User: The target is a putative pterin-4-alpha-carbinolamine dehydratase from Gordoniaceae.

Target sequence: MAPSPRKPVTAADASTRLSDPWRVIGNSVRAGYNTQSMARGVRFLHRIAQEAEIADHHPDIDLRYGTIHLTISTHSSHRITEADVGLANLIAQIARELELEPLSIPETRFDVAIDALDIDRIRPFWLAVLGYTQLDGEARELAAADLVDPAGRLPAIWFQQMDSERSQRNRIHIDLWIPHDEVDARLQAARDAGGTLVSDEFAPSWWVLADAEGNEVCLCTWQERADKGFIGA

Starting nanobody, numbered sequentially: EVQLLESGGGEVQPGGSLRLSCAASGFTLSLFPMHWYRQAPGKQREWVSTIGQSGATIYAESVKGRFTISRDNAKNTLYLQMSSLRAEDTAVYYCARIQAGPHGATVWGQGTLVTVKP

Predicted starting complex, target first:
């Protein structure tokens, strides 16, 4: 029996099979293109829409004046699938036919982590304030997210369990998911701008950086997460 | 005070079995993903198995089908049942609670030695 379009593909396998400029970002694949004008962007979009309908698989599209940003994911499984990779490569081919250049700016994903002693106690507040949808069970682990924007536009929230009260007040940090080949440049830029590398214990899955005042960000990639037992991407 | 204490290591013949235990204190084990790692002499520490908050389990390819991770929430204890042991399984085995960020997130146990004799 031929494999389903929804058959999961590992992040490492997807990364190898994706045509430039497509990159694995968390549990999705992303690319950006310079369209130079709205009219060329609409022409690209039209071609993409035709193929997406045929494949019965559709990207999220952010069309701007001279740029387009594309995200492909499989929401039903929270994993990268054959359909994701196939459509990404087909779109890359269309972009080449239309002579569109990839953007030089890497595609990224911005998530927010909240440290909590009692996650169940604080979850209703964040749901009410943000208007988000809760993920439960295995889906929460696979997506690496507790709360998601039902419109698919705003950053996900995940709660990190604390074991004890602590005196420091700041319990929120940013997870920035970046292309695996952007890491060295980003780490150097952060250090040049006065940041410090706080931890590389779990590199290349993530690095922890801090500004001069100790506020932290995690730089995250798909790399070696399965090899290190991190469920989800 | 958060602590992890491994036990159950020892010498075993090839093809034999051992059950490792990791007693957690100072936190509720079931609220966190929990991991087993191992380190053979002269090698880097390598991941063995994970049990998630939901109870989902995953295994390194080298141990899949031979090792089983589990937990007993009432005893606040993590387990690794090892079977069909091979010489290459000889290592110090560690349990770990891993989280992003350095602010007290990651906790390692002291380790327990497993030796598979020829």

Expert: All structures here are computed, and each substitution's effect is inferred from the predicted interface rather than measured.

User: What does R97N do in the binder's CDR3?

Expert: Arg97 forms a salt bridge with the target's Asp163. Replacing it is predicted to diminish binding, so the starting design remains the current lead. The variant cannot be placed reliably on the target, but a short, neutral asparagine presumably lacks the reach and charge to pair with that aspartate.

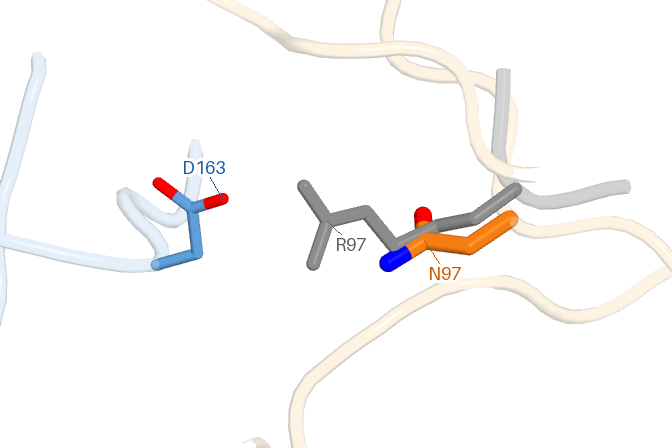
R97N beside Asp163, with the old side chain in gray, the new one in orange and target residues in blue. Here and below, any dashes link polar atoms that lie close in one sampled model; the text goes by what most predictions agree on, which may be fewer bonds.

User: What about A56I in CDR2?

Expert: Ala56 only grazes the target's Glu138, Glu141 and Ile231. The substitution brings a predicted gain, and this variant becomes the current lead. Ile56 rests against the target's Glu138, Leu142 and Ile231, while the binder's Ser54 also gains contact with Glu138. The larger hydrophobic side chain probably fills space that alanine leaves empty.

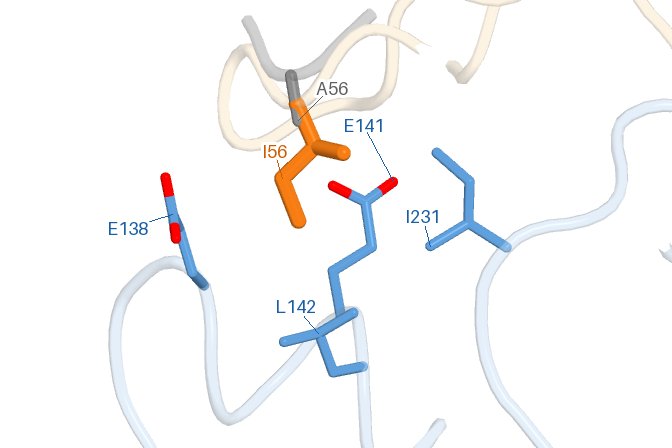
A56I with target residues Glu138, Glu141, Leu142 and Ile231.

User: How does F32L/G101K/P102K fare?

Expert: In CDR1, Phe32 touches the target's Gln161 and Asp163. In CDR3, Gly101 brushes target residues including His173 and Cys218, and Pro102 meets His173 and Glu216. Predicted binding is about the same, so the current lead stays. Leu32 keeps Gln161, Lys101 lies against His173 and Cys218, and Lys102 keeps Glu216. These positions seem tolerant, though opposing effects could be cancelling out.

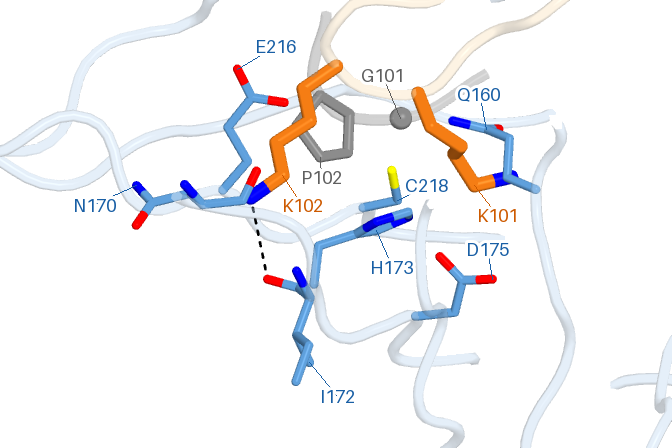
G101K and P102K among target residues including His173, Glu216 and Cys218.

User: And I58N in CDR2?

Expert: Ile58 sits against Gly229 and Ile231, in a loop near the target's C-terminus. The predicted loss is large, and the substitution is dropped. No dependable binding arrangement emerges. A likely explanation is that this patch needs a nonpolar partner, whereas asparagine's amide is costly to bury without hydrogen bonds.

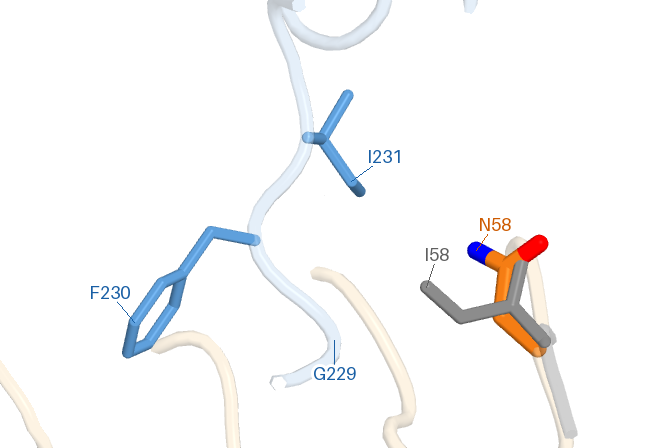
I58N beside the target's Gly229, Phe230 and Ile231.

User: What happens with G52F, also in CDR2?

Expert: Gly52 makes only faint contact with the target's Glu141 and Ile231. Phenylalanine is predicted to diminish binding sharply, leaving the current lead in place. Its contacts are too uncertain to describe. There may be no room for a ring, or the loop may need a backbone shape that glycine adopts most easily.

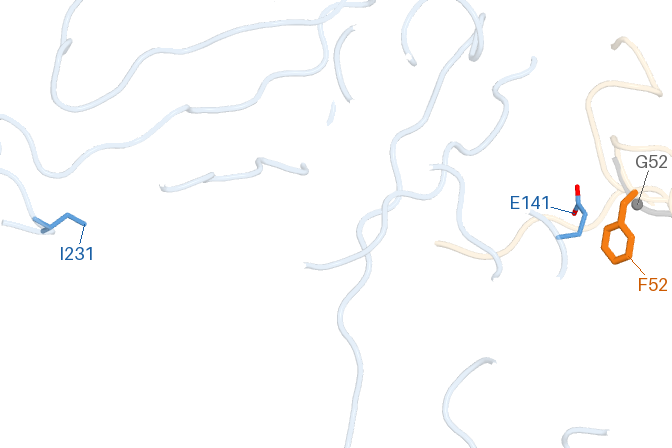
G52F with the target's Glu141 and Ile231.

User: What does F32A do in CDR1?

Expert: Phe32 lies against the target's Gln161 and Asp163. Trimming it to alanine leaves predicted binding essentially unchanged, and the variant is not carried forward. Ala32 has no consistent partner, and the binder's Pro102 loses contact with the target's His173. As the earlier leucine variant also suggests, the ring seems to contribute little.

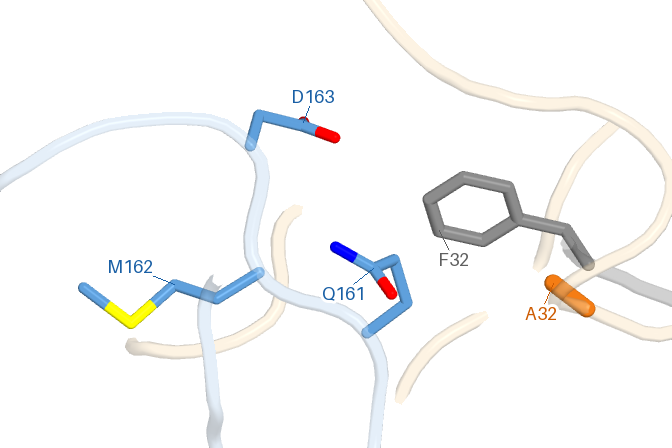
F32A near target residues Gln161, Met162 and Asp163.

User: How about I56E?

Expert: This CDR2 isoleucine contacts the target's Glu138, Leu142 and Ile231. Glutamate gives a predicted loss, so Ile56 stays. The new carboxylate lies close to the target's Glu138 and Glu141, and the binder's Ser54 no longer touches Glu138. Charge repulsion probably compounds the loss of hydrophobic contact.

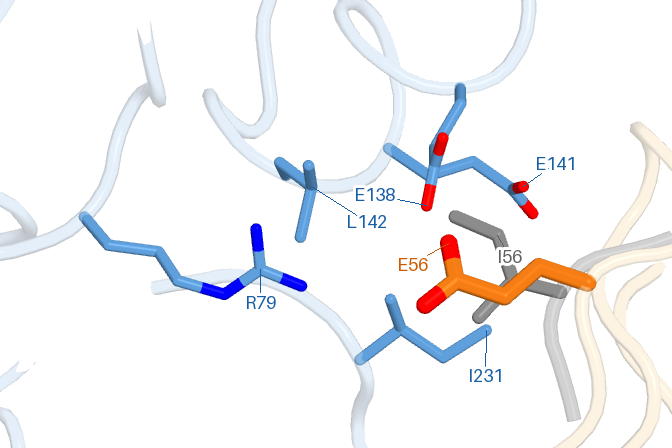
I56E among target residues including Glu138, Glu141, Leu142 and Ile231.

User: What is the prediction for G52M?

Expert: Gly52, as before, just skims the target's Glu141 and Ile231. Methionine produces a large predicted loss and is set aside. The complex has no trustworthy geometry to inspect. Since a flexible chain fares badly as well as a ring, the likely trouble is added bulk or the loss of glycine's backbone freedom.

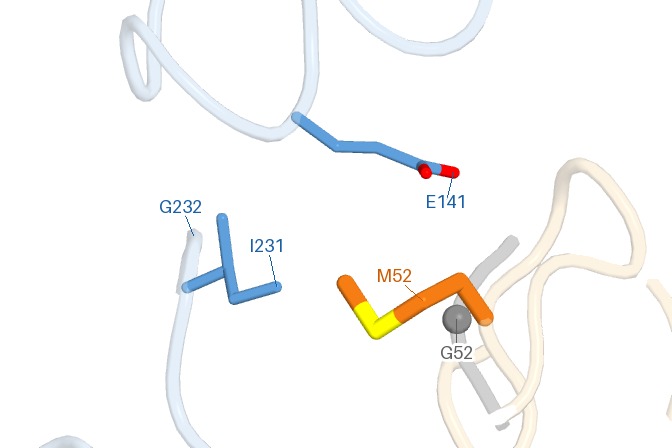
G52M beside the target's Glu141, Ile231 and Gly232.

User: And G52Y/Q99Y/P102Y?

Expert: Gly52 lies by the target's Glu141 and Ile231. In CDR3, Gln99 touches the target's Gln160 and hydrogen-bonds to the backbone of Gln161, while Pro102 meets its His173 and Glu216. Together the tyrosines are predicted to diminish binding greatly, and none is kept. Their placement is uncertain. Replacing Gly52 could account for the result, so it says little about the CDR3 substitutions.

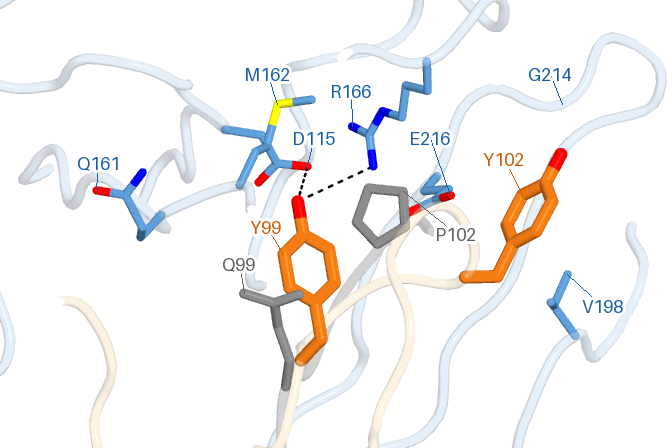
Q99Y and P102Y with target residues including Gln161, Arg166 and Glu216.

User: What comes of G52F/Q53S/A100R?

Expert: Next to Gly52 and its light contacts, Gln53 hydrogen-bonds to the target's Arg140 and, through its own backbone, to Glu141. In CDR3, Ala100 touches the target's Trp206 and makes a backbone hydrogen bond to Gln160. A large predicted loss follows, and the current lead stands. No new contacts can be assigned with confidence. G52F alone already gives a large loss, so Ser53 and Arg100 cannot be judged separately.

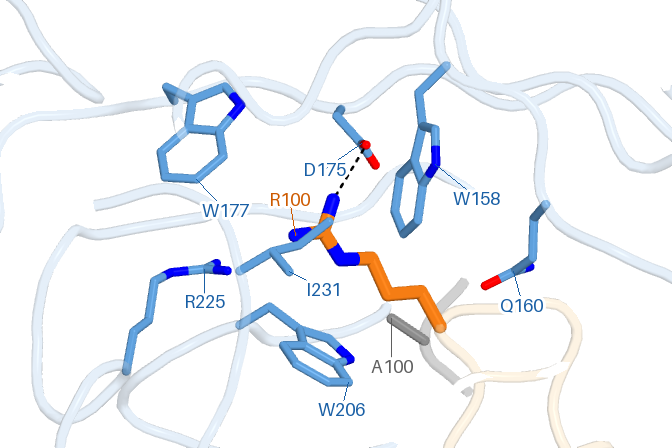
A100R among target residues including Gln160, Asp175, Trp206 and Arg225.

User: How does S54R/I56G/H103Y compare?

Expert: Ser54 hydrogen-bonds to the target's Glu141, and Ile56 covers its Glu138, Leu142 and Ile231. In CDR3, His103 touches the target's Arg166 and hydrogen-bonds to Gln168. This variant is predicted to diminish binding and is discarded.

The binder shifts. Its Arg54 forms salt bridges with the target's Asp120 and Asp136 but lies near the like-charged Arg123, Gly56 makes little contact, and Tyr103 meets the target's Arg166, Gln168 and Glu216. The binder's His35, Tyr37 and Trp47 lose their respective contacts with the target's Phe230, Lys228 and Gly229. New salt bridges apparently do not make up for that lost grip, though no single substitution can be blamed.

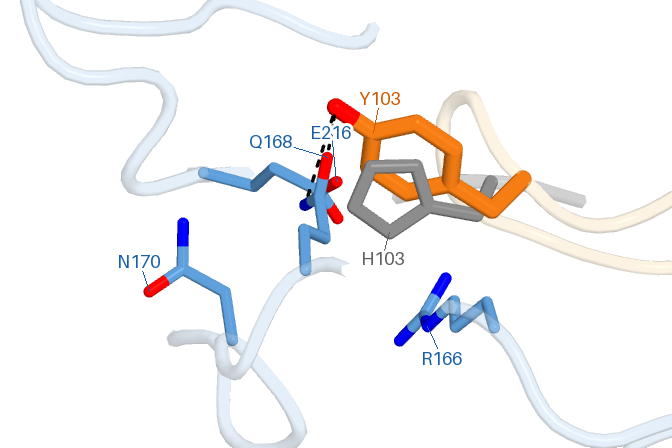
H103Y with the target's Arg166, Gln168, Asn170 and Glu216.

User: What about H103I alone?

Expert: His103 rests on the target's Arg166 and Gln168, hydrogen-bonding to the latter. Isoleucine is predicted to boost binding, and it joins Ile56 in the current lead. Ile103 settles against Val198, on a target strand. In this version of the loop, a hydrophobic contact may be worth more than a hydrogen bond that competes with water.

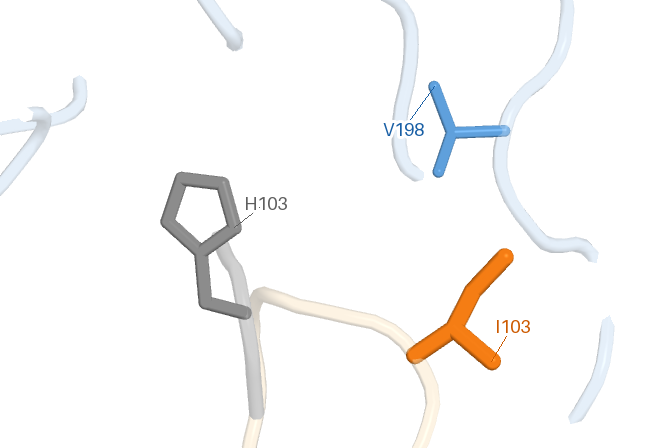
H103I beside the target's Val198, with the old binder superimposed on the new pose.

User: What does L31Y do in CDR1?

Expert: Leu31 contacts the target's Gln161. Predicted binding holds roughly level, so the current lead keeps leucine. Tyr31 touches the same glutamine. Elsewhere, the binder's Val2 gains contact with the target's Asp163, and Ile103 with its Asp115 and Gln160, but these additions bring no evident benefit. Either side chain appears adequate here.

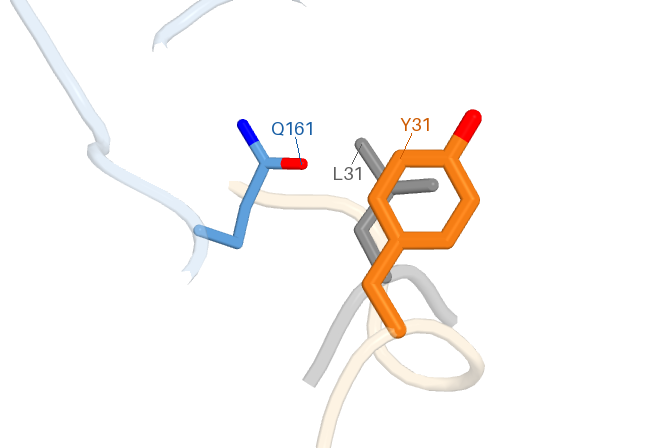
L31Y next to the target's Gln161.

User: And Q53R/G101F/I103H?

Expert: In the current lead, Gln53 makes a backbone hydrogen bond to the target's Glu141, Gly101 scarcely reaches its Val208 and Glu216, and Ile103 touches its Val198. The combination yields a predicted gain and becomes the current lead.

Phe101 nestles against the target's Asp115, Asn170, His173 and Glu216, and its backbone hydrogen-bonds to Gln160. The restored His103 keeps the Val198 contact and hydrogen-bonds to Glu216. Arg53 retains the backbone bond but sits near the target's like-charged Arg140. The binder's Trp108 gains contact with the target's Phe202, while Gln99 and Ala100 in CDR3 lose hydrogen bonds. The ring plausibly fills unused space and helps reposition histidine, but no variant isolates its contribution.

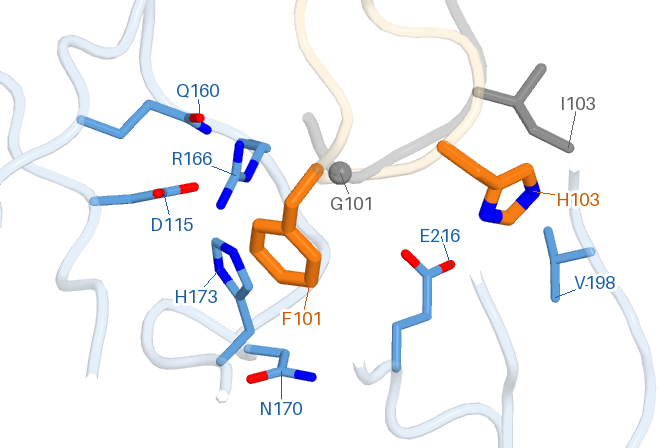
G101F and I103H among target residues including Asp115, His173, Val198 and Glu216.

User: What is the effect of A100K?

Expert: Ala100 now touches just the target's Trp206. Lysine makes no appreciable difference to predicted binding and is not adopted. It reaches the target's Trp158, Trp206 and Cys218, forms a salt bridge with Asp175 and makes a backbone hydrogen bond to Gln160. Repulsion from the target's nearby Arg225, or the cost of burying a charge, may offset those contacts.

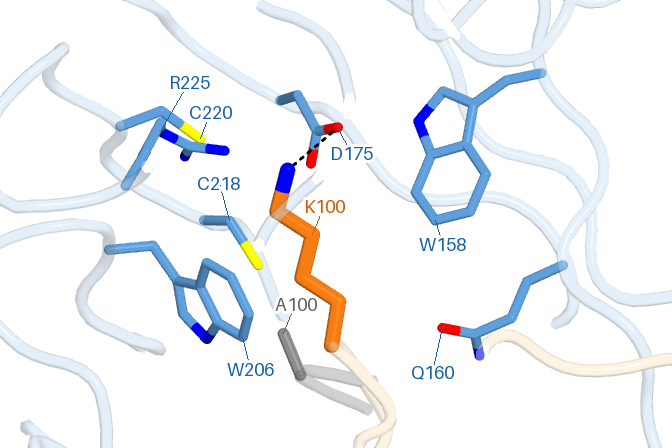
A100K with target residues including Trp158, Asp175, Trp206 and Arg225.

User: And A100Y?

Expert: The starting point is again Ala100 against the target's Trp206. Tyrosine gives a predicted loss, so alanine stays. Tyr100 contacts the target's Trp158, Trp206 and Cys218 and hydrogen-bonds to Arg225 and, by its backbone, to Gln160. The binder's His103 loses its packing against the target's Glu216. The contacts do not clearly explain the result, though a rigid ring might strain the loop.

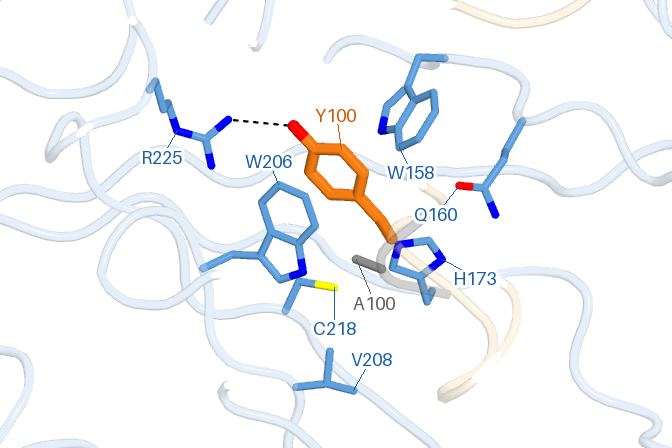
A100Y with target residues including Trp158, Trp206, Cys218 and Arg225.

User: Which design comes out best overall?

Expert: The one carrying Q53R/A56I/G101F, with position 103 back to histidine. It shows a large predicted gain over the start, and its modelled interface is moderately confident.

Its sequence: EVQLLESGGGEVQPGGSLRLSCAASGFTLSLFPMHWYRQAPGKQREWVSTIGRSGITIYAESVKGRFTISRDNAKNTLYLQMSSLRAEDTAVYYCARIQAFPHGATVWGQGTLVTVKP

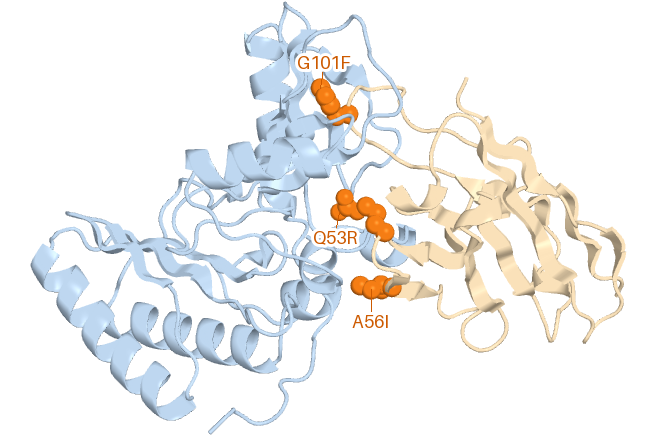
The final complex, with the target in pale blue, the binder in pale orange and side chains that differ from the start as orange spheres.

User: What does this target want from a binder?

Expert: The predictions favor hydrophobic side chains at binder positions 56 and 58, against the target's Leu142, Gly229 and Ile231, along with glycine at 52 and an arginine at 97 to pair with the target's Asp163. They also appear to favor keeping the binder's His35, Tyr37 and Trp47 on the target's C-terminal stretch, and Ser54 bonded to its Glu141.

In CDR3, the preferred arrangement has an aromatic residue at 101 and histidine at 103, though that evidence comes from a combined variant that includes Arg53. With glycine at 101, isoleucine does better at 103. Alanine suffices at 100, where lysine is tolerated, and positions 31 and 32 seem permissive.

The predictions argue against bulk at 52, negative charge at 56, asparagine at 58 or 97, and tyrosine at 100, even where a substitution adds contacts.